How does a small protein grip a surface that is mostly oily, yet interrupted by polar groups that need partners once buried? That is the problem posed by this site on a sulfate transporter from Dactylosporangium, possibly a single domain of it. The structures and binding effects described here all come from computation rather than measurement.

Target sequence: MKDALIIDGELTVAVAAEQQARLRAFLERGTAADVDLSGVTELDTAGLQLLLVARREAAQRGITLTFHNPSRAVHDVFVMAHLDLDGAPR

Starting minibinder, 91 residues: EWFKLELAQIIQVLLAVALDNDNFYFAKPDKKDPDYYTFYLIYILDGEERVAVIEFERKDGKYRVRVREIKDDKEIDELLILILEKLKAAQ

Predicted starting complex, target first:
């Protein structure tokens, strides 16, 4: 079982810098990164941007980043933007 | 000026600009208003935040766009021009 980074609570502009630094540090630990989004209670567009920046950065470094178990809040924002969890337009 | 766009297209334009610019973020307040959307455009330069507000008001299937800068800033102005150009191209 791989250790996953668990994000709980809000993932919004209010905490974006802190969470970006946390995600970036997590990505530097290896070639595979699993992030659990089941505990995310609030997501705004800054939170969406933060997740997609992390995915882009991981791809640039050859790190496999996977987002798991999106909560309702996460799902709703991706649906609003017409994006899937990989950030591709639907 | 009026744009024939959907909310998702607006979000995708803002996101595309933000993904290509490491110093730029956008944030939508978590308020549900089907006819009015506000986005904060946040540009970070040398550790300082520069903020502009872009407002979209929906009427008759189109959006009116209004931009307010908090402070005159050439980098913010350039990003706003780019955003508006992409919005025009997307409609």
């Amino acid at each position: 079982m791989k250790d996953a980074l668990i994000i709980d609570g809000e993932l919004t502009v209010a905490v974006a810098a802190e969470q970006q630094a946390r995600l970036r540090a997590f990505l530097e630990r290896g070639t595979a990164a699993d992030v659990d989004l089941s505990g995310v209670t609030e997501l705004d567009t800054a939170g969406l941007q933060l997740l997609l920046v992390a995915r882009r950065e991981a791809a640039q470094r050859g790190i496999t980043l996977t987002f798991h178990n999106p909560s309702r809040a996460v799902h709703d924002v991706f649906v609003m933007a017409h994006l899937d969890l990989d950030g591709a337009p639907r | 000026e009026w744009f024939k766009l959907e909310l998702a297209q607006i979000i995708q334009v803002l996101l595309a600009v933000a993904l290509d610019n490491d110093n730029f973020y956008f944030a939508k307040p978590d308020k549900k208003d089907p006819d009015y959307y506000t986005f904060y455009l946040i540009y970070i330069l040398d550790g300082e935040e520069r903020v502009a507000v872009i407002e979209f008001e929906r009427k008759d299937g189109k959006y009116r766009v209004r931009v307010r800068e908090i402070k005159d800033d050439k980098e913010i102005d350039e990003l706003l021009i780019l955003i508006l150009e992409k919005l025009k191209a997307a409609q």

The binder's first helix lies against the target's Gln49, Leu52, Val53, Arg56 and Met80 to His82, while its first strand meets Val13, Gln20, Thr45, Ala46 and Gln49. Each mutant is made from the running best, initially this design, and compared with it.

## Position 77

Does aspartate 77 to asparagine undermine what the binder already does well? No, it is predicted to keep pace. Neither side chain, on the binder's second helix, makes a lasting target contact. The starting design stays.

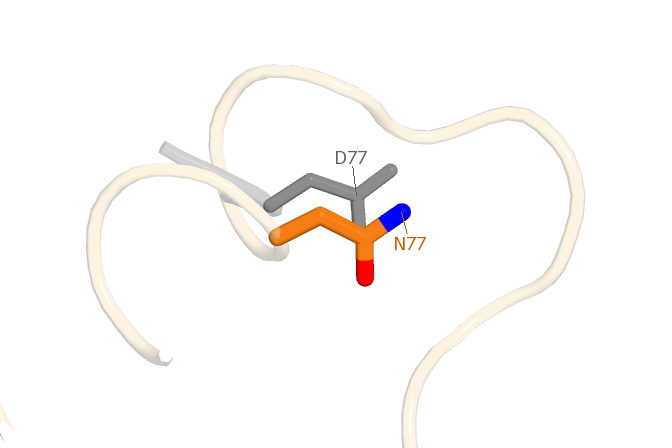
Aspartate 77 to asparagine, with no target residue near enough to draw; close-ups show old side chains in gray, new ones in orange and target residues in blue. Here and below, any dashes link polar atoms that lie close in one sampled model; only those that persist from model to model count as bonds in the text.

## Positions 8 and 24

True or false: alanine 8 to threonine with phenylalanine 24 to leucine weakens binding. True, as modelled, and both are dropped. The binder's Ala8 rests on the target's Ala81 and His82, and its Phe24 backbone hydrogen-bonds to Gln49. The mutant has no dependable pose, and either substitution could be responsible.

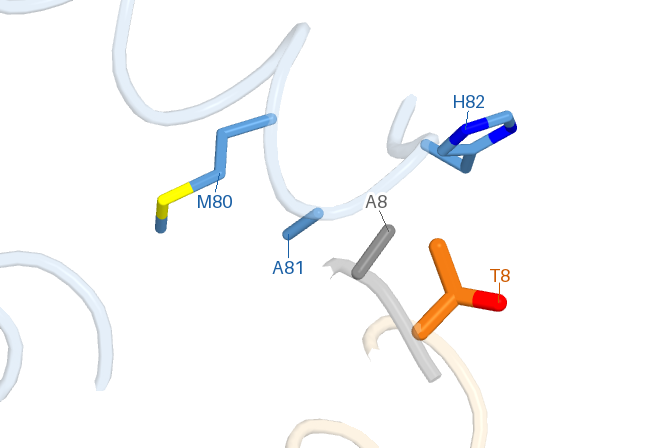
Alanine 8 to threonine, beside target Met80, Ala81 and His82.

## Positions 19 and 20

Would leucine 19 to arginine with aspartate 20 to glutamate compromise the binder's hold? Yes, the predicted hold weakens, so neither stays. The binder's Leu19 covers the target's Leu52 and Val53, and its Asp20 forms a salt bridge with Arg56. The mutant's placement is uncertain, but an added positive charge near Arg56 or a longer acid could each be unsettling.

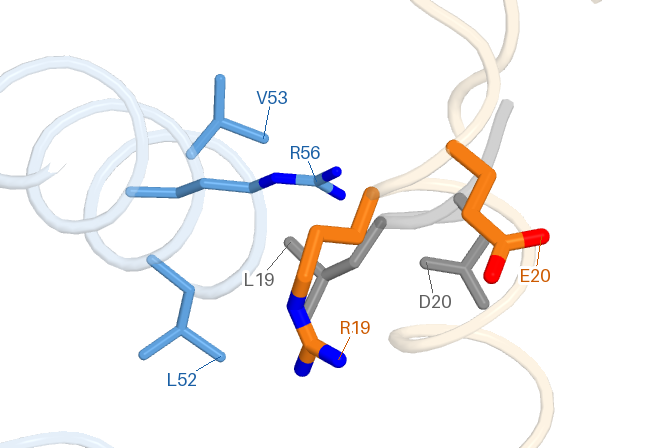
Leucine 19 to arginine and aspartate 20 to glutamate, near target Leu52, Val53 and Arg56.

## Positions 19, 27 and 29

Would you keep leucine 19 to isoleucine, alanine 27 to valine and proline 29 to lysine? Keep them; predicted binding improves, making this the running best. The binder's Ile19 trades packing on the target's Leu52 for Arg56, retaining Val53 and its backbone bond to Arg56. Val27 offers the target's Val13 more nonpolar surface, while loop position 29 stays clear. Binder Gln12 and Lys28 also gain contact with target Leu83 and Met80, respectively. No single substitution can claim the credit.

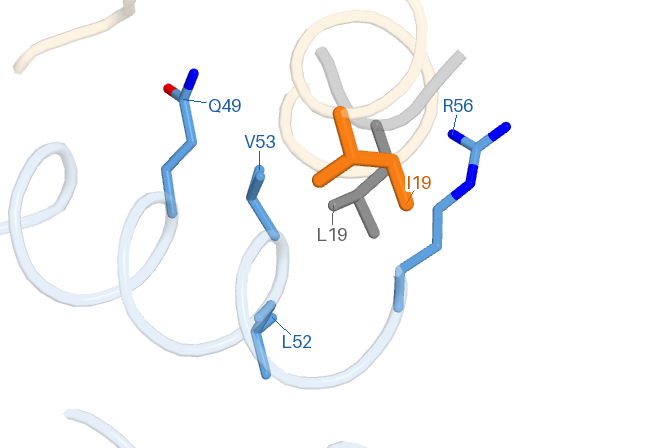
Leucine 19 to isoleucine, with target Gln49, Leu52, Val53 and Arg56.

## Positions 8 and 25

What happens with alanine 8 to leucine and tyrosine 25 to glutamine? Predicted binding falls sharply, and both are discarded. No reliable pose emerges. Leucine may crowd the target's Ala81 and His82, while glutamine removes a ring that packs against the target's Gln49 and hydrogen-bonds to Gln20.

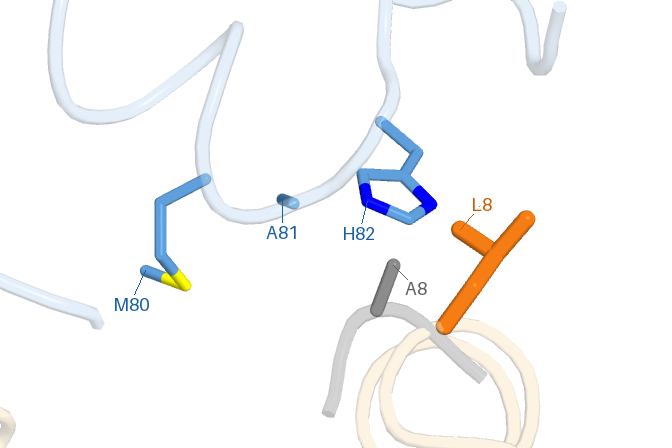
Alanine 8 to leucine, near target Met80, Ala81 and His82.

## Position 80

Does leucine 80 to alanine undermine the running best? No, computed binding is about level. This position on the binder's second helix has no steady target contact in either form, and leucine stays.

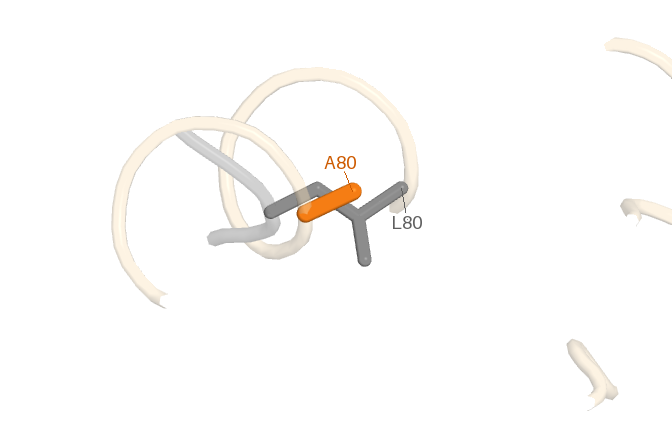
Leucine 80 to alanine, with no target residue close enough to show.

## Position 11

True or false: isoleucine 11 to phenylalanine makes the binder hold less well. True, and by a large predicted margin, so isoleucine remains. The binder's Ile11 nestles against the target's Met80 and Ala81. With phenylalanine the model finds no convincing arrangement, suggesting that a broad, rigid ring fits poorly here.

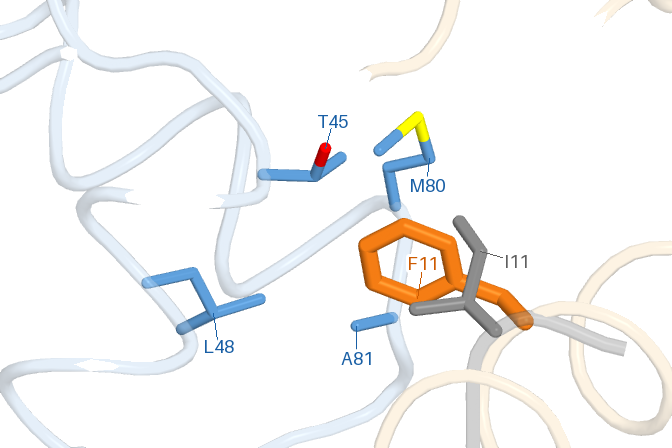
Isoleucine 11 to phenylalanine, among target Thr45, Leu48, Met80 and Ala81.

## Positions 8, 19 and 24

Would alanine 8 to aspartate, isoleucine 19 to methionine and phenylalanine 24 to tyrosine compromise the hold? Yes, severely in the prediction, and none is kept. All three alter interface residues, and the pose becomes uncertain. Burying a charge against the target's Ala81 could be costly, but the effects cannot be separated.

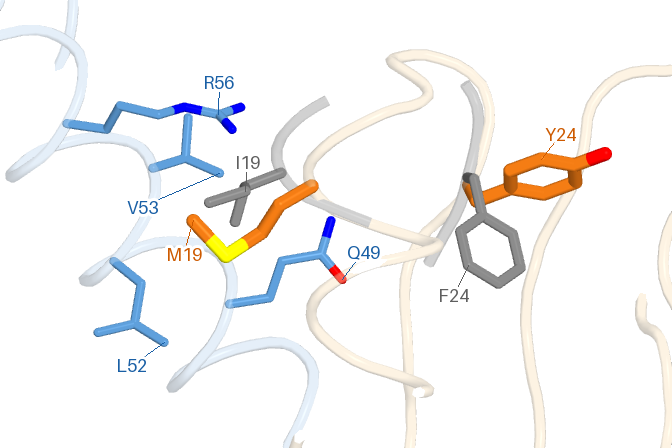
Isoleucine 19 to methionine and phenylalanine 24 to tyrosine, near target Gln49, Leu52, Val53 and Arg56.

## Positions 18 and 22

Would you keep alanine 18 to glycine with aspartate 22 to proline? Keep them; predicted binding improves greatly, giving a new running best. The binder's Gly18 replaces packing on the target's Gln49 with a backbone hydrogen bond. Loop position 22 shifts from grazing the target's Arg24 to grazing Gln20. Binder Tyr25 gains target Ala16 and Ala46, and binder Phe26 gains a backbone bond to Gln49 but stops packing on Thr45. Glycine may allow a closer approach and proline may stiffen the loop, though neither is tested alone.

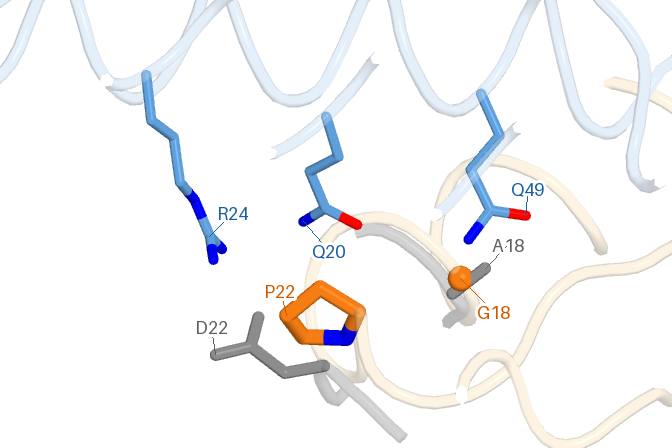
Alanine 18 to glycine and aspartate 22 to proline, with target Gln20, Arg24 and Gln49.

## Position 25

What happens with tyrosine 25 to leucine? Modelled binding improves, and this becomes the running best. The binder's Leu25 keeps the target's Ala46 and Gln49 but gives up Ala16, Leu50 and the hydrogen bond to Gln20. The binder's Pro22 backbone now bonds to Gln20, while its Ile19 loses Val53. Fewer contacts do not obviously explain a gain; perhaps the smaller side chain lets the loop settle.

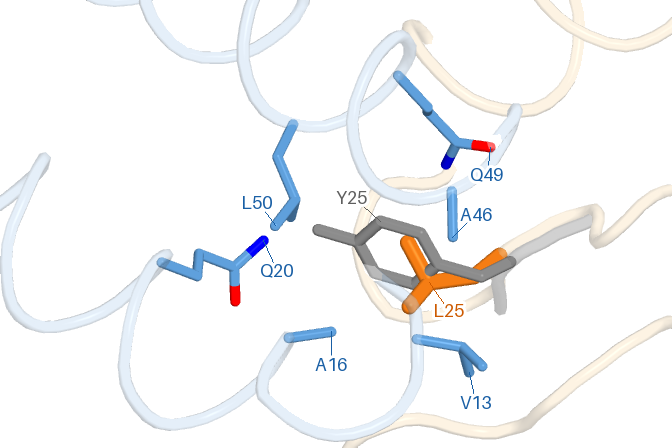
Tyrosine 25 to leucine, surrounded by target Val13, Ala16, Gln20, Ala46, Gln49 and Leu50.

## Position 19

Does isoleucine 19 to leucine undermine the running best? No, it is expected to keep pace, and isoleucine stays. Both touch the target's Leu52 and Arg56. Leucine adds Val53 and a backbone bond to Arg56 without evident benefit, so either isomer seems adequate.

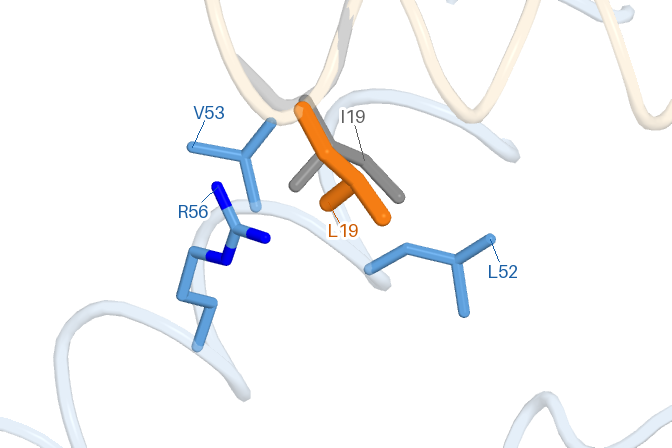
Isoleucine 19 to leucine, against target Leu52, Val53 and Arg56.

## Positions 15, 18 and 26

True or false: leucine 15 to methionine, glycine 18 to lysine and phenylalanine 26 to leucine together weaken binding. True; the predicted loss is large, and all are rejected. The binder's Leu15 sits on the target's Leu48, Gln49 and Leu52. Its Gly18 backbone bonds to Gln49, and its Phe26 backbone to Thr45, Ala46 and Gln49. No trustworthy pose remains. Lysine may obstruct glycine's close approach, though the other substitutions could matter as much.

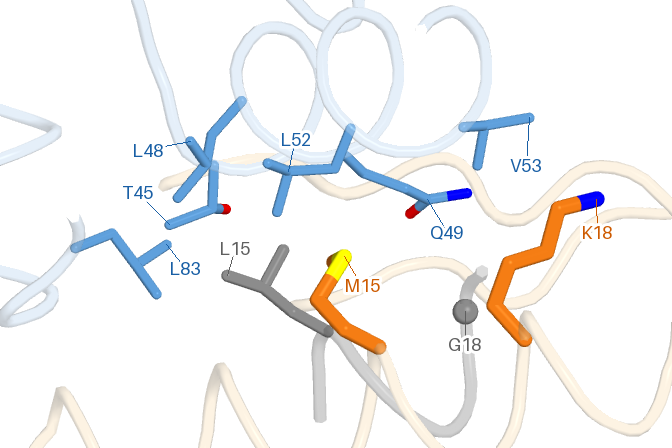
Leucine 15 to methionine and glycine 18 to lysine, near target Thr45, Leu48, Gln49, Leu52, Val53 and Leu83.

## Position 3

Would phenylalanine 3 to leucine compromise the hold? Unlikely; the computed hold is about the same, and phenylalanine stays. Neither residue engages the target steadily, and the binder's Ile42 loses touch with the target's Val13 at no clear cost.

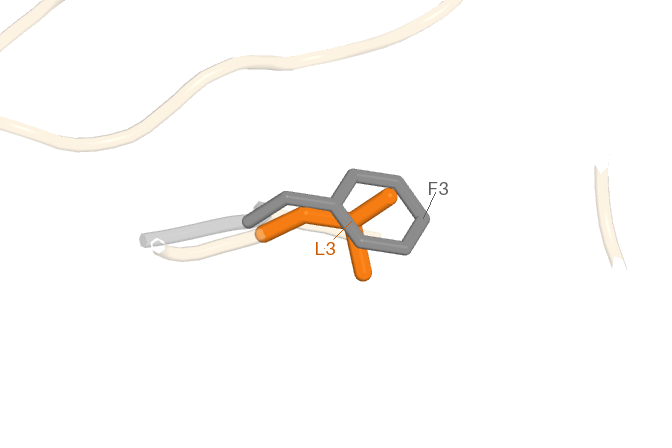
Phenylalanine 3 to leucine, with no target residue within drawing range.

## Position 12

Would you keep glutamine 12 to aspartate? Drop it; predicted binding suffers badly. The binder's Gln12 hydrogen-bonds to the backbone of the target's Ala81 and His82 and leans on Leu83. Aspartate loses all of this, probably because it is shorter and cannot donate hydrogen bonds to backbone carbonyls. Binder Ala8 also slips off target Ala81.

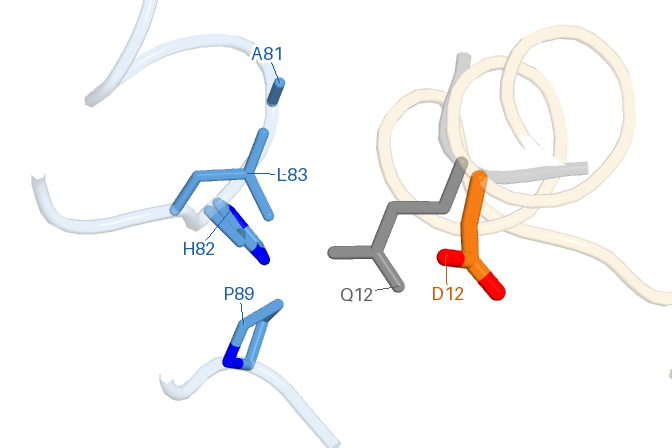
Glutamine 12 to aspartate, beside target Ala81, His82, Leu83 and Pro89.

## Position 44

What happens with isoleucine 44 to asparagine? Predicted binding gets weaker, so isoleucine stays. From a binder loop, Ile44 covers the target's Ala16, Ala17 and Gln20, whereas polar asparagine makes no lasting contact. Binder Pro22, Leu25 and Ile42 also lose target Gln20, Gln49 and Val13, respectively, suggesting that this nonpolar contact steadies its neighbors.

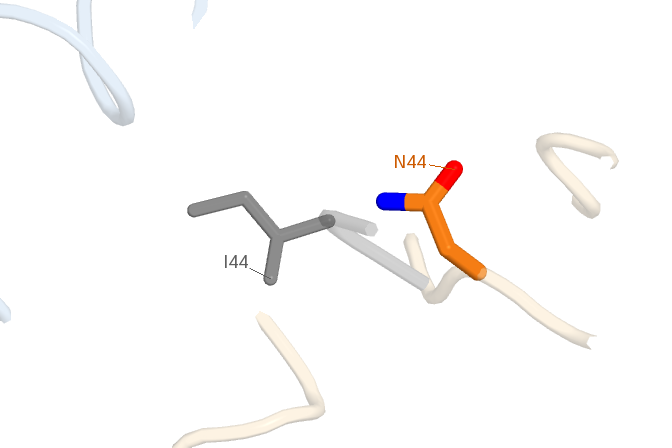
Isoleucine 44 to asparagine, with the old binder laid onto the new pose and no target residue near enough to draw.

## Positions 25 and 48

Does leucine 25 to alanine with glutamate 48 to lysine undermine the running best? Yes, according to the model, and both are dropped. The binder's Ala25 keeps the target's Ala46 but no longer reaches Gln49. On its third strand, Lys48 hydrogen-bonds to the target's Ala14 backbone instead of Ala16, and adds packing on Val13. Binder Pro22 loses target Gln20 and Val53, and binder Phe26 loses its bond to Gln49. The binder's Ile19 regains Val53 and a backbone bond to Arg56, apparently without compensating. Either substitution may be responsible.

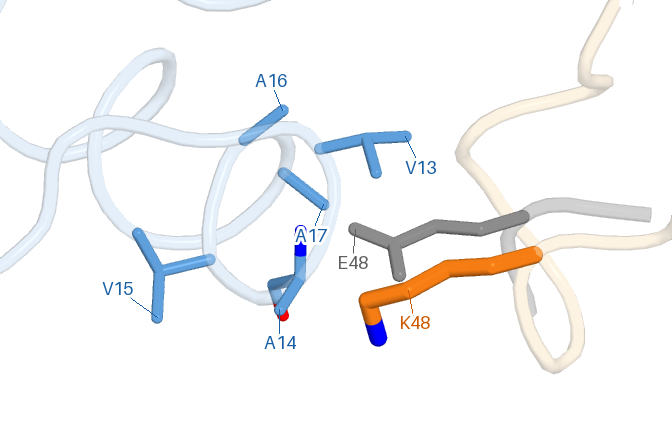
Glutamate 48 to lysine, alongside target Val13, Ala14, Val15, Ala16 and Ala17.

## Position 8

True or false: alanine 8 to isoleucine weakens binding. True, with a steep predicted loss, so alanine stays. Isoleucine adds the target's Met80 to Ala81 and His82, but binder Leu7 loses Met80, Ile11 loses Ala81, and Gln12 loses its bond to His82. The extra bulk probably props the helix away, consistent with every mutant that enlarges position 8 faring worse.

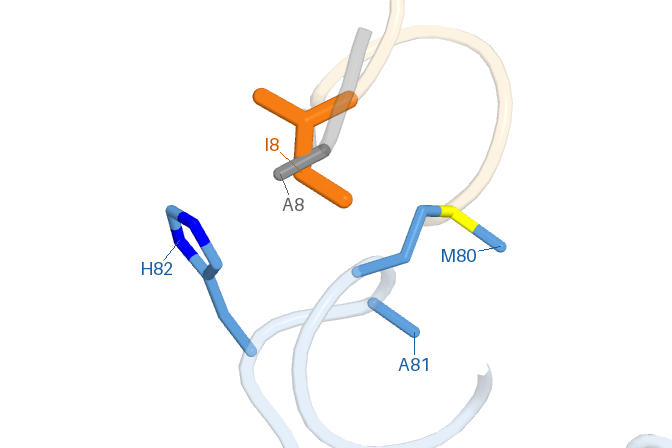
Alanine 8 to isoleucine, against target Met80, Ala81 and His82.

## What does this target want?

The best design overall carries Gly18, Ile19, Pro22, Leu25, Val27 and Lys29. It is predicted to bind far better than the start, with a confidently modelled interface.

Final sequence: EWFKLELAQIIQVLLAVGIDNPNFLFVKKDKKDPDYYTFYLIYILDGEERVAVIEFERKDGKYRVRVREIKDDKEIDELLILILEKLKAAQ

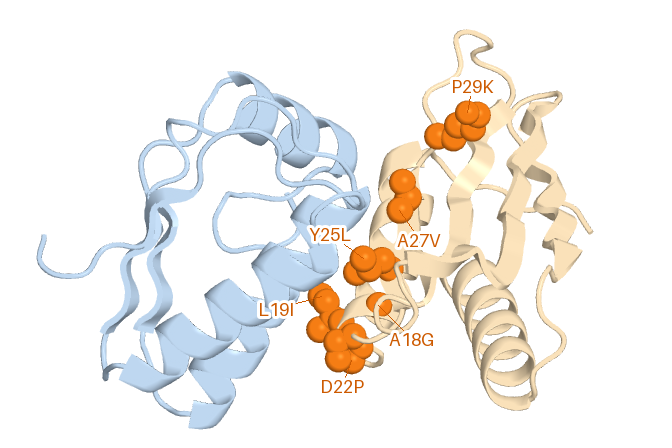
The final complex, with the target pale blue, the binder pale orange and side chains that differ from the start as orange spheres.

Against the target's Met80 to Leu83, the predictions favor small Ala8, aliphatic Ile11 and hydrogen-bond donor Gln12 on the binder. Further along that helix, they favor nonpolar Leu15 and isoleucine or leucine at 19 over the target's Leu52, with Asp20 facing Arg56. Gly18 and Pro22 are favored as a pair.

The target's Gln49 draws backbone hydrogen bonds from binder positions 18, 24 and 26, and the last also bonds to Thr45 and Ala46. Nearby, the predictions favor medium-sized nonpolar binder residues: Leu25 on the target's Ala46 and Gln49, Ile44 on Ala16 and Ala17, and, less certainly, Val27 on Val13.

They disfavor bulk at binder position 8, a ring at 11, a short acid at 12 and a small polar residue at 44. The substitutions at 3, 77 and 80, away from the interface, make little predicted difference.